# Nanobody design against an SRPBCC domain-containing protein

The target is an SRPBCC domain-containing protein from Bacteroidota: MFQIFHDVDIKASASDIYKMITTEEGLNIWWTTKSSGTPQINQQYNFYFTDDYDWYARVIDCETDKFINFKLEKADKDWISTSLKFEIIPKDTTTNMLRFEHIGWKQANDHFRRTNFCWGQYLAIMKKWLEK

The starting nanobody, numbered sequentially along its chain, is: QVQLQESGGGLVQPGGSLRLSCAASGSDLSTSNAGWYRQAPGKQREPVAISTLNGVTIYAEPVKGRFTISRDNAQNKVYLQMNSLKPEDTAVYYCWLLDSVLTTSSWGQGTQVTVSS

Backbone model:
């Protein structure tokens, strides 16, 4: 099993970071074209990009302003049964660290390697937006 | 194979304007974040302007109010309108594209912008 890890320091509140990850408005800023969902255990999120890339995940664990863990139920074949974990860790009075993990990859193939780099770039977009 | 072709750079006087263009091929801009980075001599490449796939725009602080990013998804092009140019804007400007569907991140070859009297 292979995992992607990114730690990103963000000069923003835990609540603002959590909203970027859990709300339609937030997800649509840095990642998805459209989205829906509620950050409650066992609720389903939609992560829509195009009609051909219309993905679904289930919240398997979460706590407001602290973390959320999504398990992919419909996605690219390499993403199915993987999880996206977001954890917000206080660093100081103005900065939180966003710890991101994409876990459960069966192979460290070319798709895995490219996804690893793309995740870093997507999270950088979230950081830049929040720090504006 | 994703390819990005910039144009529109050149020499301009302080206070002048330039419009950069980037033509993308091998990728669908409608599923991509796109933008412009720049690199001045002896400095690291830095973000200038980003247009997300949902049309959200993000600007670096030094260029806010002077630069405008736009996109034409039908023609697969990204633009940077650069107004009120300053000598500090002198750099090579790179088109950048992040396509999550293709799982690709790509850079153009760069276009030189020089602002001097």
């Amino acid at each position: 099993m292979f995992q992607i890890f990114h730690d990103v320091d963000i000069k923003a509140s835990a609540s603002d970071i959590y909203k970027m990850i859990t709300t339609e408005e937030g997800l649509n800023i840095w990642w998805t074209t459209k989205s829906s969902g509620t950050p409650q255990i066992n609720q389903q999120y939609n992560f829509y990009f195009t009609d051909d890339y219309d993905w679904y995940a289930r919240v398997i664990d979460c706590e407001t302003d602290k973390f959320i863990n999504f398990k992919l139920e419909k996605a690219d074949k390499d993403w199915i049964s993987t999880s996206l974990k977001f954890e917000i860790i206080p660093k100081d009075t103005t900065t939180n660290m966003l710890r991101f993990e994409h876990i459960g990859w069966k192979q460290a193939n070319d798709h895995f390697r490219r996804t690893n780099f793309c995740w870093g770039q997507y999270l950088a977009i979230m950081k830049k937006w929040l720090e504006k | 194979q994703v390819q990005l072709q910039e144009s529109g750079g050149g020499l301009v006087q302080p206070g002048g304007s330039l419009r950069l263009s980037c033509a993308a091929s091998g990728s669908d801009l409608s599923t991509s974040n796109a933008g412009w980075y720049r690199q001045a001599p002896g400095k690291q490449r830095e973000p200038v302007a980003i247009s997300t796939l949902n049309g959200v725009t993000i600007y670096a602080e030094p260029v806010k109010g002077r630069f405008t990013i736009s996109r034409d998804n039908a023609q697969n092009k990204v633009y940077l309108q650069m107004n009120s140019l300053k000598p500090e804007d002198t750099a090579v400007y790179y088109c950048w594209l992040l396509d999550s569907v293709l799982t690709t991140s790509s850079w153009g070859q760069g276009t030189q912008v020089t602002v001097s009297s």

All structures and outcomes here are model predictions, untested by experiment.

1. Would L to V at position 98, together with D to R at position 99, strengthen the binder's grip? In CDR3, L98 rests against the target's C118, Q121 and Y122, while D99 only grazes Y122. No, the predicted grip is much weaker. The model cannot place this variant reliably, and either the shorter side chain or the reversed charge could be responsible.

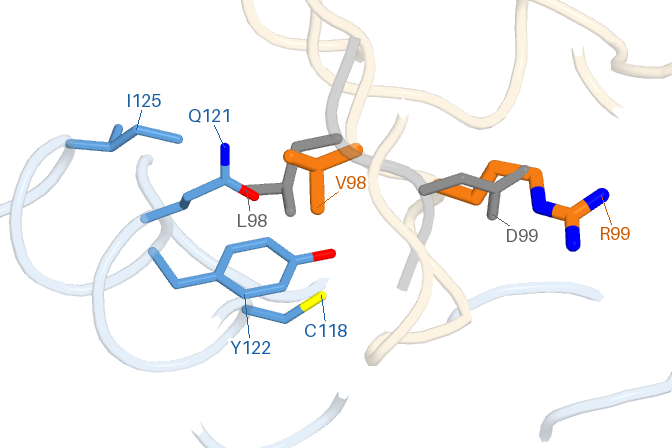
Replacements L to V at 98 and D to R at 99 near target C118, Q121, Y122 and I125, with old side chains gray, new ones orange and target residues blue. These views use one predicted model apiece and draw its polar contacts as dashes; the text follows the consensus of the predictions, so the two can differ.

2. Is the interaction likely to be reinforced by T to S at position 103, where the CDR3 threonine meets the target's helical H111, R114 and T115? No, it is likely undermined. Of those three, S103 keeps only T115, suggesting that threonine's methyl group helps it fit against the helix.

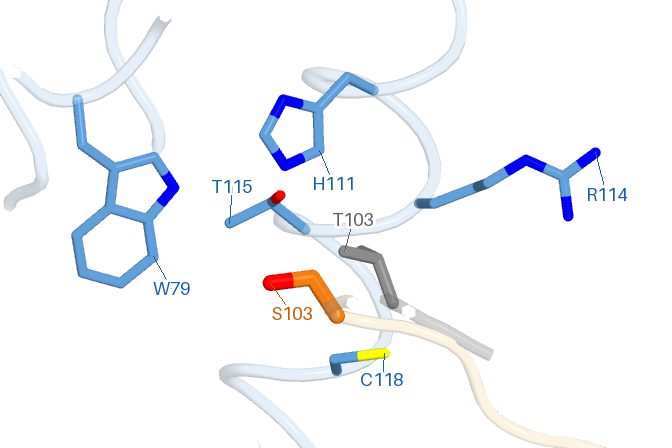
T to S at 103, with target W79, H111, R114, T115 and C118.

3. What happens to binding with L to F at position 98, replacing the leucine that lies on the target's C118, Q121 and Y122? Predicted binding drops sharply, and no reliable bound arrangement emerges. A rigid aromatic ring may not fit where leucine does.

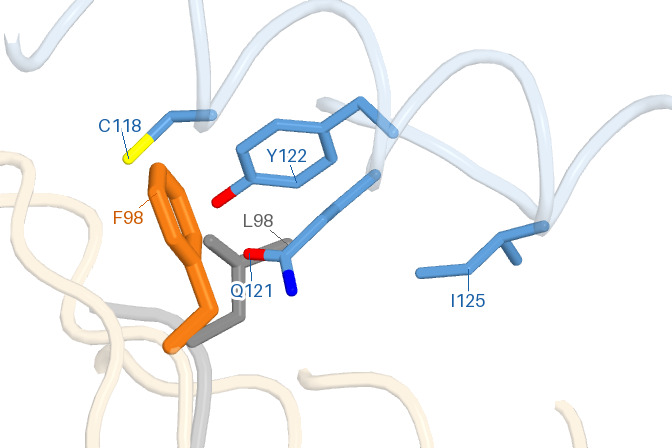
L to F at 98, laid onto the earlier design's pose, with target C118, Q121, Y122 and I125.

4. Would N to H at position 54 tighten the grip? In CDR2, N54 hydrogen-bonds to the target's backbone at N28, T32 and T33 and leans on T33. No, the modelled grip weakens. The binder's placement becomes uncertain, so it is only a guess that the ring is too bulky this close to the backbone.

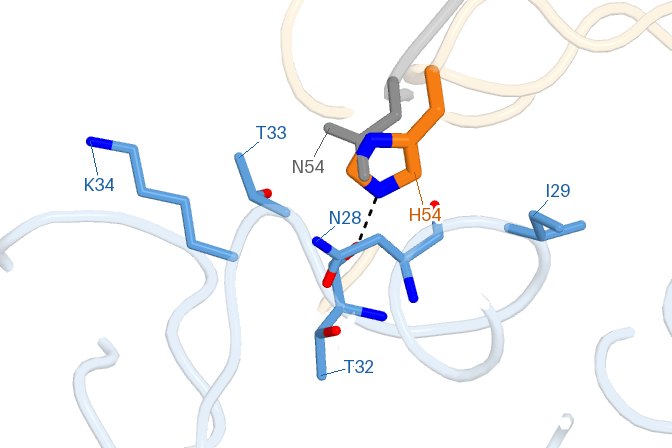
N to H at 54, with target N28, I29, T32, T33 and K34.

5. Is the interaction likely to be reinforced by S to V at position 100, where the CDR3 serine hydrogen-bonds to the target's Y122 through both side chain and backbone? Yes, it is likely reinforced, and this design becomes the current lead. V100 trades those bonds for packing against the target's F49 and Y122. These aromatic surroundings seem to suit a branched nonpolar group better than a hydroxyl.

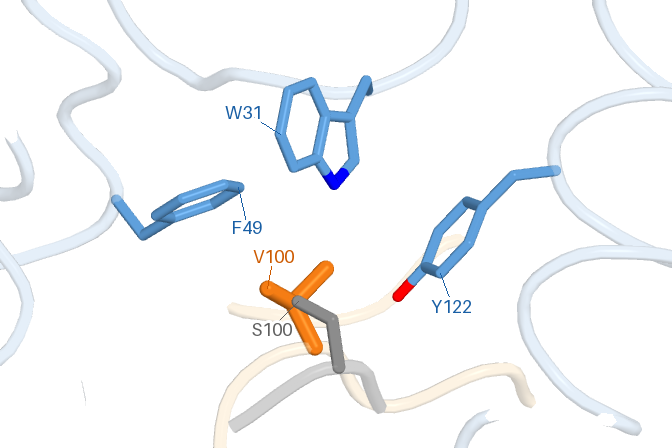
S to V at 100, with target W31, F49 and Y122.

6. How does binding respond to T to L at position 31, a CDR1 residue that just brushes the target's T50? It is predicted to decrease. L31 does settle against T50, so the contacts do not explain the loss.

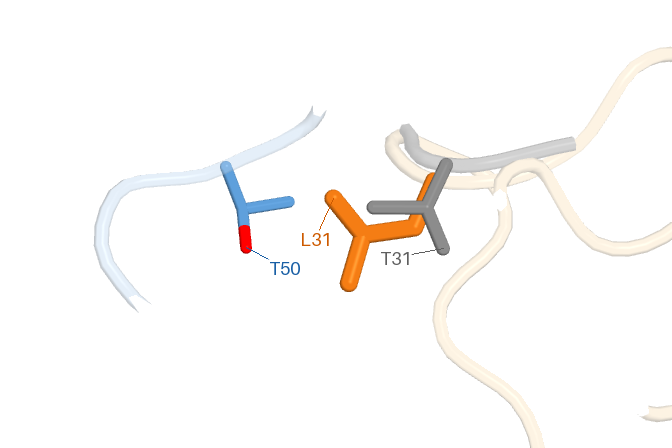
T to L at 31, with target T50.

7. Would N to H at position 33, together with N to S at position 54, strengthen the grip? In CDR1, N33 touches the target's I125, while the binder's N54 bonds to the target backbone at N28, T32 and T33. Yes, predicted binding strengthens, and both replacements enter the current lead. H33 hydrogen-bonds to the backbone of the target's W30 and packs against W31, Y122 and I125. S54 keeps the bond to N28, and the binder's T52 gains one to the target's I29 backbone. Histidine's combination of ring surface and polarity may help, but neither replacement can be credited alone.

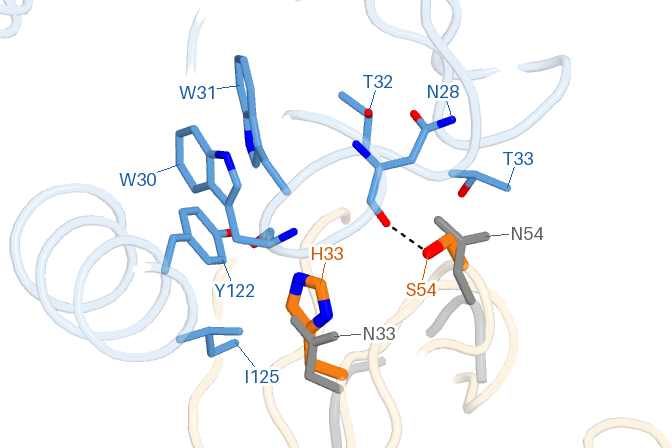
N to H at 33 and N to S at 54, with target N28, W30, W31, T32, T33, Y122 and I125.

8. Is the interaction likely to be reinforced by D to G at position 99, where aspartate only skims the target's Y122? No, it is likely left as is, and the current lead keeps D99. G99 forms a backbone hydrogen bond to Y122, while the binder's H33 loses some packing. The acidic side chain appears to contribute little.

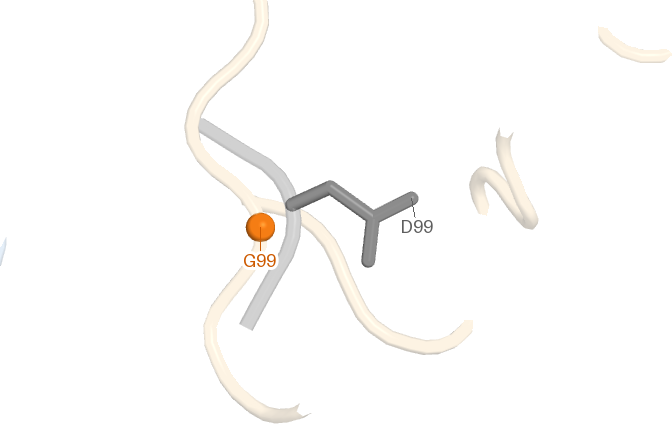
D to G at 99, with no target residue close enough to be drawn.

9. What follows from V to M at position 100, together with T to I at position 103? In the current lead, V100 sits against the target's F49 and Y122, and T103 against H111. Computed binding falls steeply. M100 also reaches the target's W31, and I103 shifts to R114 and C118, but the binder's H33 loses packing and its T52 loses a hydrogen bond. The larger side chains may nudge the binder out of place, though their effects cannot be separated.

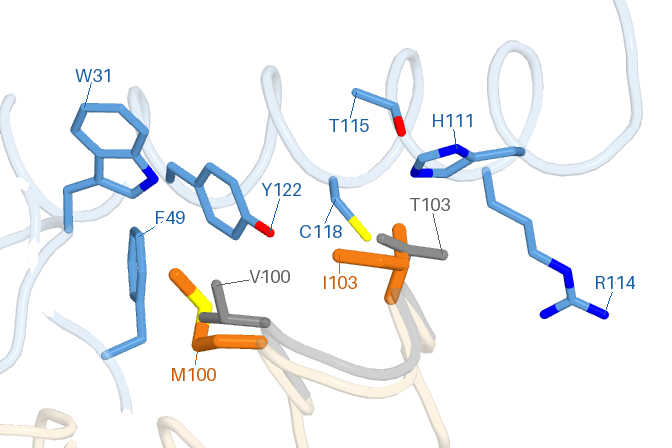
V to M at 100 and T to I at 103, with target W31, F49, H111, R114, T115, C118 and Y122.

10. Would T to Y at position 103, together with S to D at position 105, improve the grip? T103 touches the target's H111, while S105, also in CDR3, lies on F117 and hydrogen-bonds to Q121. No, the predicted grip is far weaker. Y103 makes broad contact, including hydrogen bonds to the target's D76 and W79, but D105 lacks the Q121 bond and the binder's L98 parts from the target's C118. Either replacement might unsettle the loop.

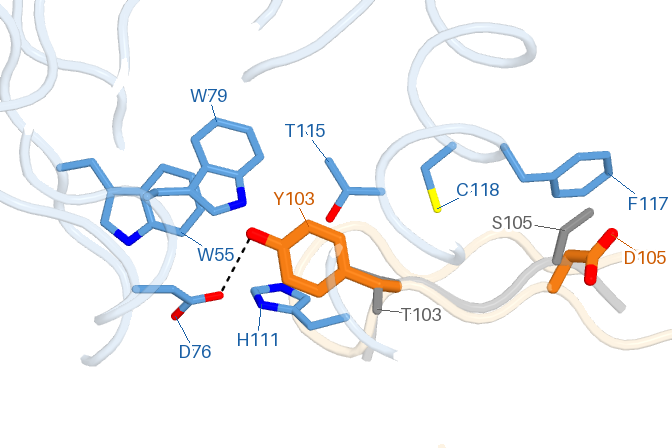
T to Y at 103 and S to D at 105, with target W55, D76, W79, H111, T115, F117 and C118.

11. Is the interaction likely to be reinforced by S to E at position 105, where serine touches the target's F117 and bonds to Q121? No, it likely stays about the same, and S105 is retained. E105 preserves both contacts, suggesting that a negative charge is tolerable here if the side chain can still reach Q121.

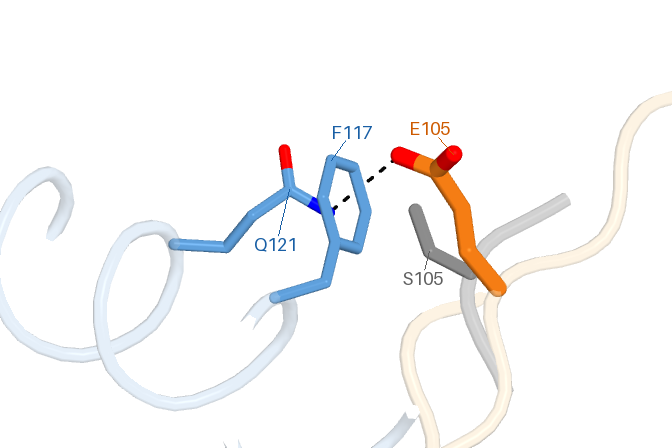
S to E at 105, with target F117 and Q121.

12. What happens to binding with H to I at position 33, where histidine bonds to the target's W30 backbone and contacts W31, Y122 and I125? It decreases in the model. I33 keeps Y122 and I125 but loses W31 and has no side-chain group to bond with W30. The binder's W96 and S105 also lose their bonds to the target's Q121. Nonpolar packing alone seems a poor substitute for histidine.

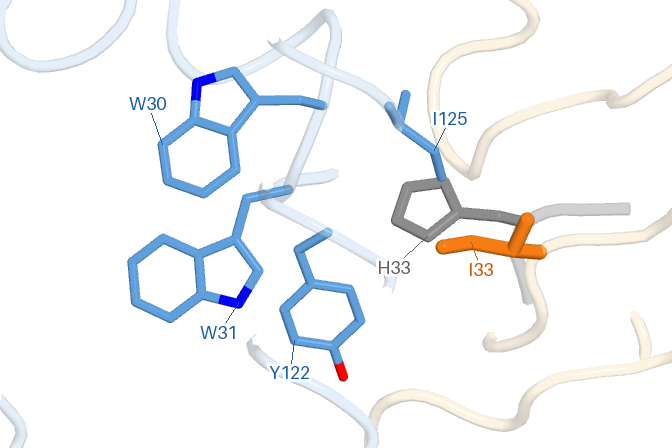
H to I at 33, with target W30, W31, Y122 and I125.

13. Would V to A at position 100 strengthen the grip, given that valine nestles against the target's F49 and Y122? No, the computed grip weakens greatly. A100 still touches F49, but exchanges its packing on Y122 for a backbone hydrogen bond. A lone methyl group probably leaves this aromatic site underfilled.

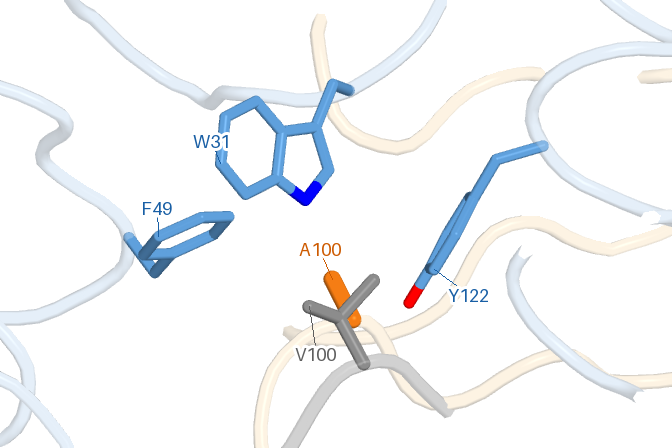
V to A at 100, with target W31, F49 and Y122.

14. Is the interaction likely to be reinforced by T to N at position 103, where threonine rests on the target's H111? No, it is likely undermined severely. N103 leaves H111, hydrogen-bonds to the target's T115 and Y122, and packs on T115 and C118. Since serine also fares poorly, threonine's compact branched shape may matter more than polarity alone.

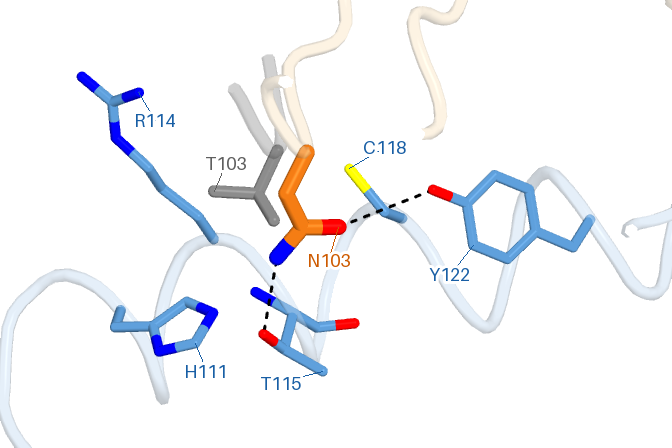
T to N at 103, with target H111, R114, T115, C118 and Y122.

15. How does binding respond to T to F at position 104, a CDR3 residue in only glancing contact with the target's R114 and C118? Predicted binding increases, and F104 joins the current lead. The new ring hardly touches the target either, so direct contact does not explain the gain. Elsewhere, the binder's T31 and V100 reach the target's Y53 and W31, respectively, while its H33 and S54 lose some packing. The ring may act indirectly by shaping CDR3.

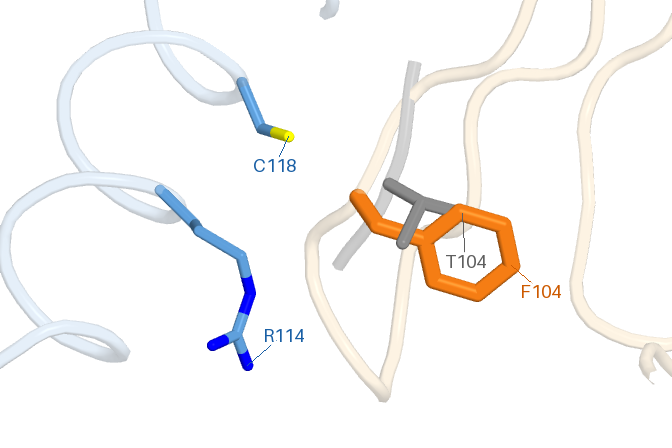
T to F at 104, with target R114 and C118.

16. Would V to M at position 101 tighten the grip, given that this CDR3 valine lies against the target's F49, Y53 and W55? No, the predicted grip is much weaker. M101 keeps Y53 and W55 but loses F49, and several CDR1 and CDR2 contacts disappear. A long, flexible side chain seems to fit these rings less well than compact valine.

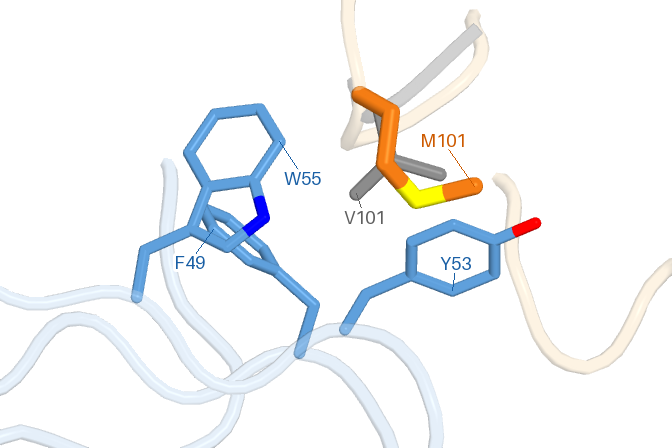
V to M at 101, with target F49, Y53 and W55.

17. Is the interaction likely to be reinforced by L to Y at position 53, together with S to H at position 54? In CDR2, L53 touches the target's T32, and S54 bonds to the N28 backbone. No, it is likely undermined badly. Both new residues bond to the target backbone at T32 and T33, but the N28 bond is lost, and the binder's T52 and V56 let go of the target's I29. The two rings may displace the loop. Histidine at 54 also fares poorly in step 4, though here the blame cannot be divided.

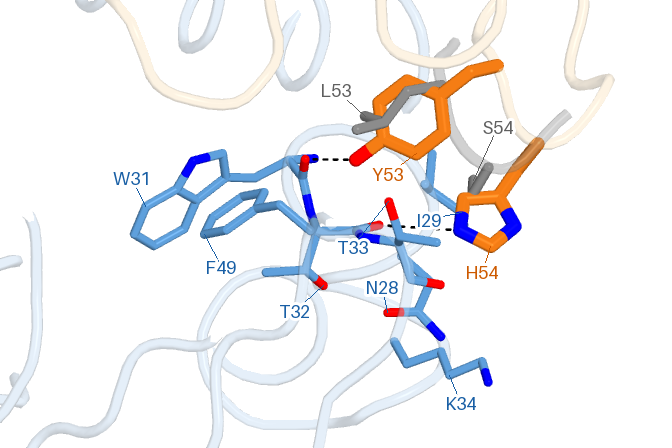
L to Y at 53 and S to H at 54, with target N28, I29, W31, T32, T33, K34 and F49.

The best design overall comes from step 15 and is predicted, with a confidently modelled interface, to bind far better than the start. It carries N to H at position 33, N to S at position 54, S to V at position 100 and T to F at position 104: QVQLQESGGGLVQPGGSLRLSCAASGSDLSTSHAGWYRQAPGKQREPVAISTLSGVTIYAEPVKGRFTISRDNAQNKVYLQMNSLKPEDTAVYYCWLLDVVLTFSSWGQGTQVTVSS

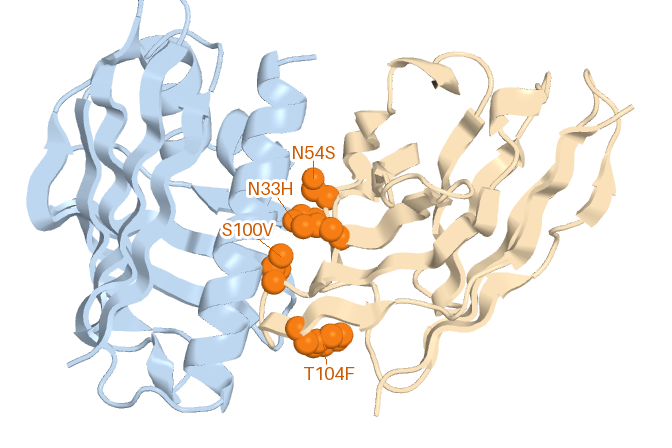
The final complex, with the target pale blue, the binder pale orange and side chains that differ from the start as orange spheres.

For this target, the predictions favor a CDR3 with closely fitting nonpolar side chains: L98 against the target's C118, Q121 and Y122, V100 against W31, F49 and Y122, and V101 against F49, Y53 and W55. They favor the small, branched, polar T103, which in the final model hydrogen-bonds to the target's H111 and T115, and an aromatic F104, whose benefit appears indirect. Outside CDR3, they favor polar groups that meet the target's backbone, with the binder's H33, T52 and S54 bonding to W30, I29 and N28, respectively.

The binder's positions 99 and 105 tolerate glycine and glutamate, respectively. The predictions argue against aromatic rings at 54 or 98, alanine at 100, methionine at 101, leucine at 31, isoleucine at 33, and serine or asparagine at 103. Across these steps, matching size and shape appears to matter more than adding contacts.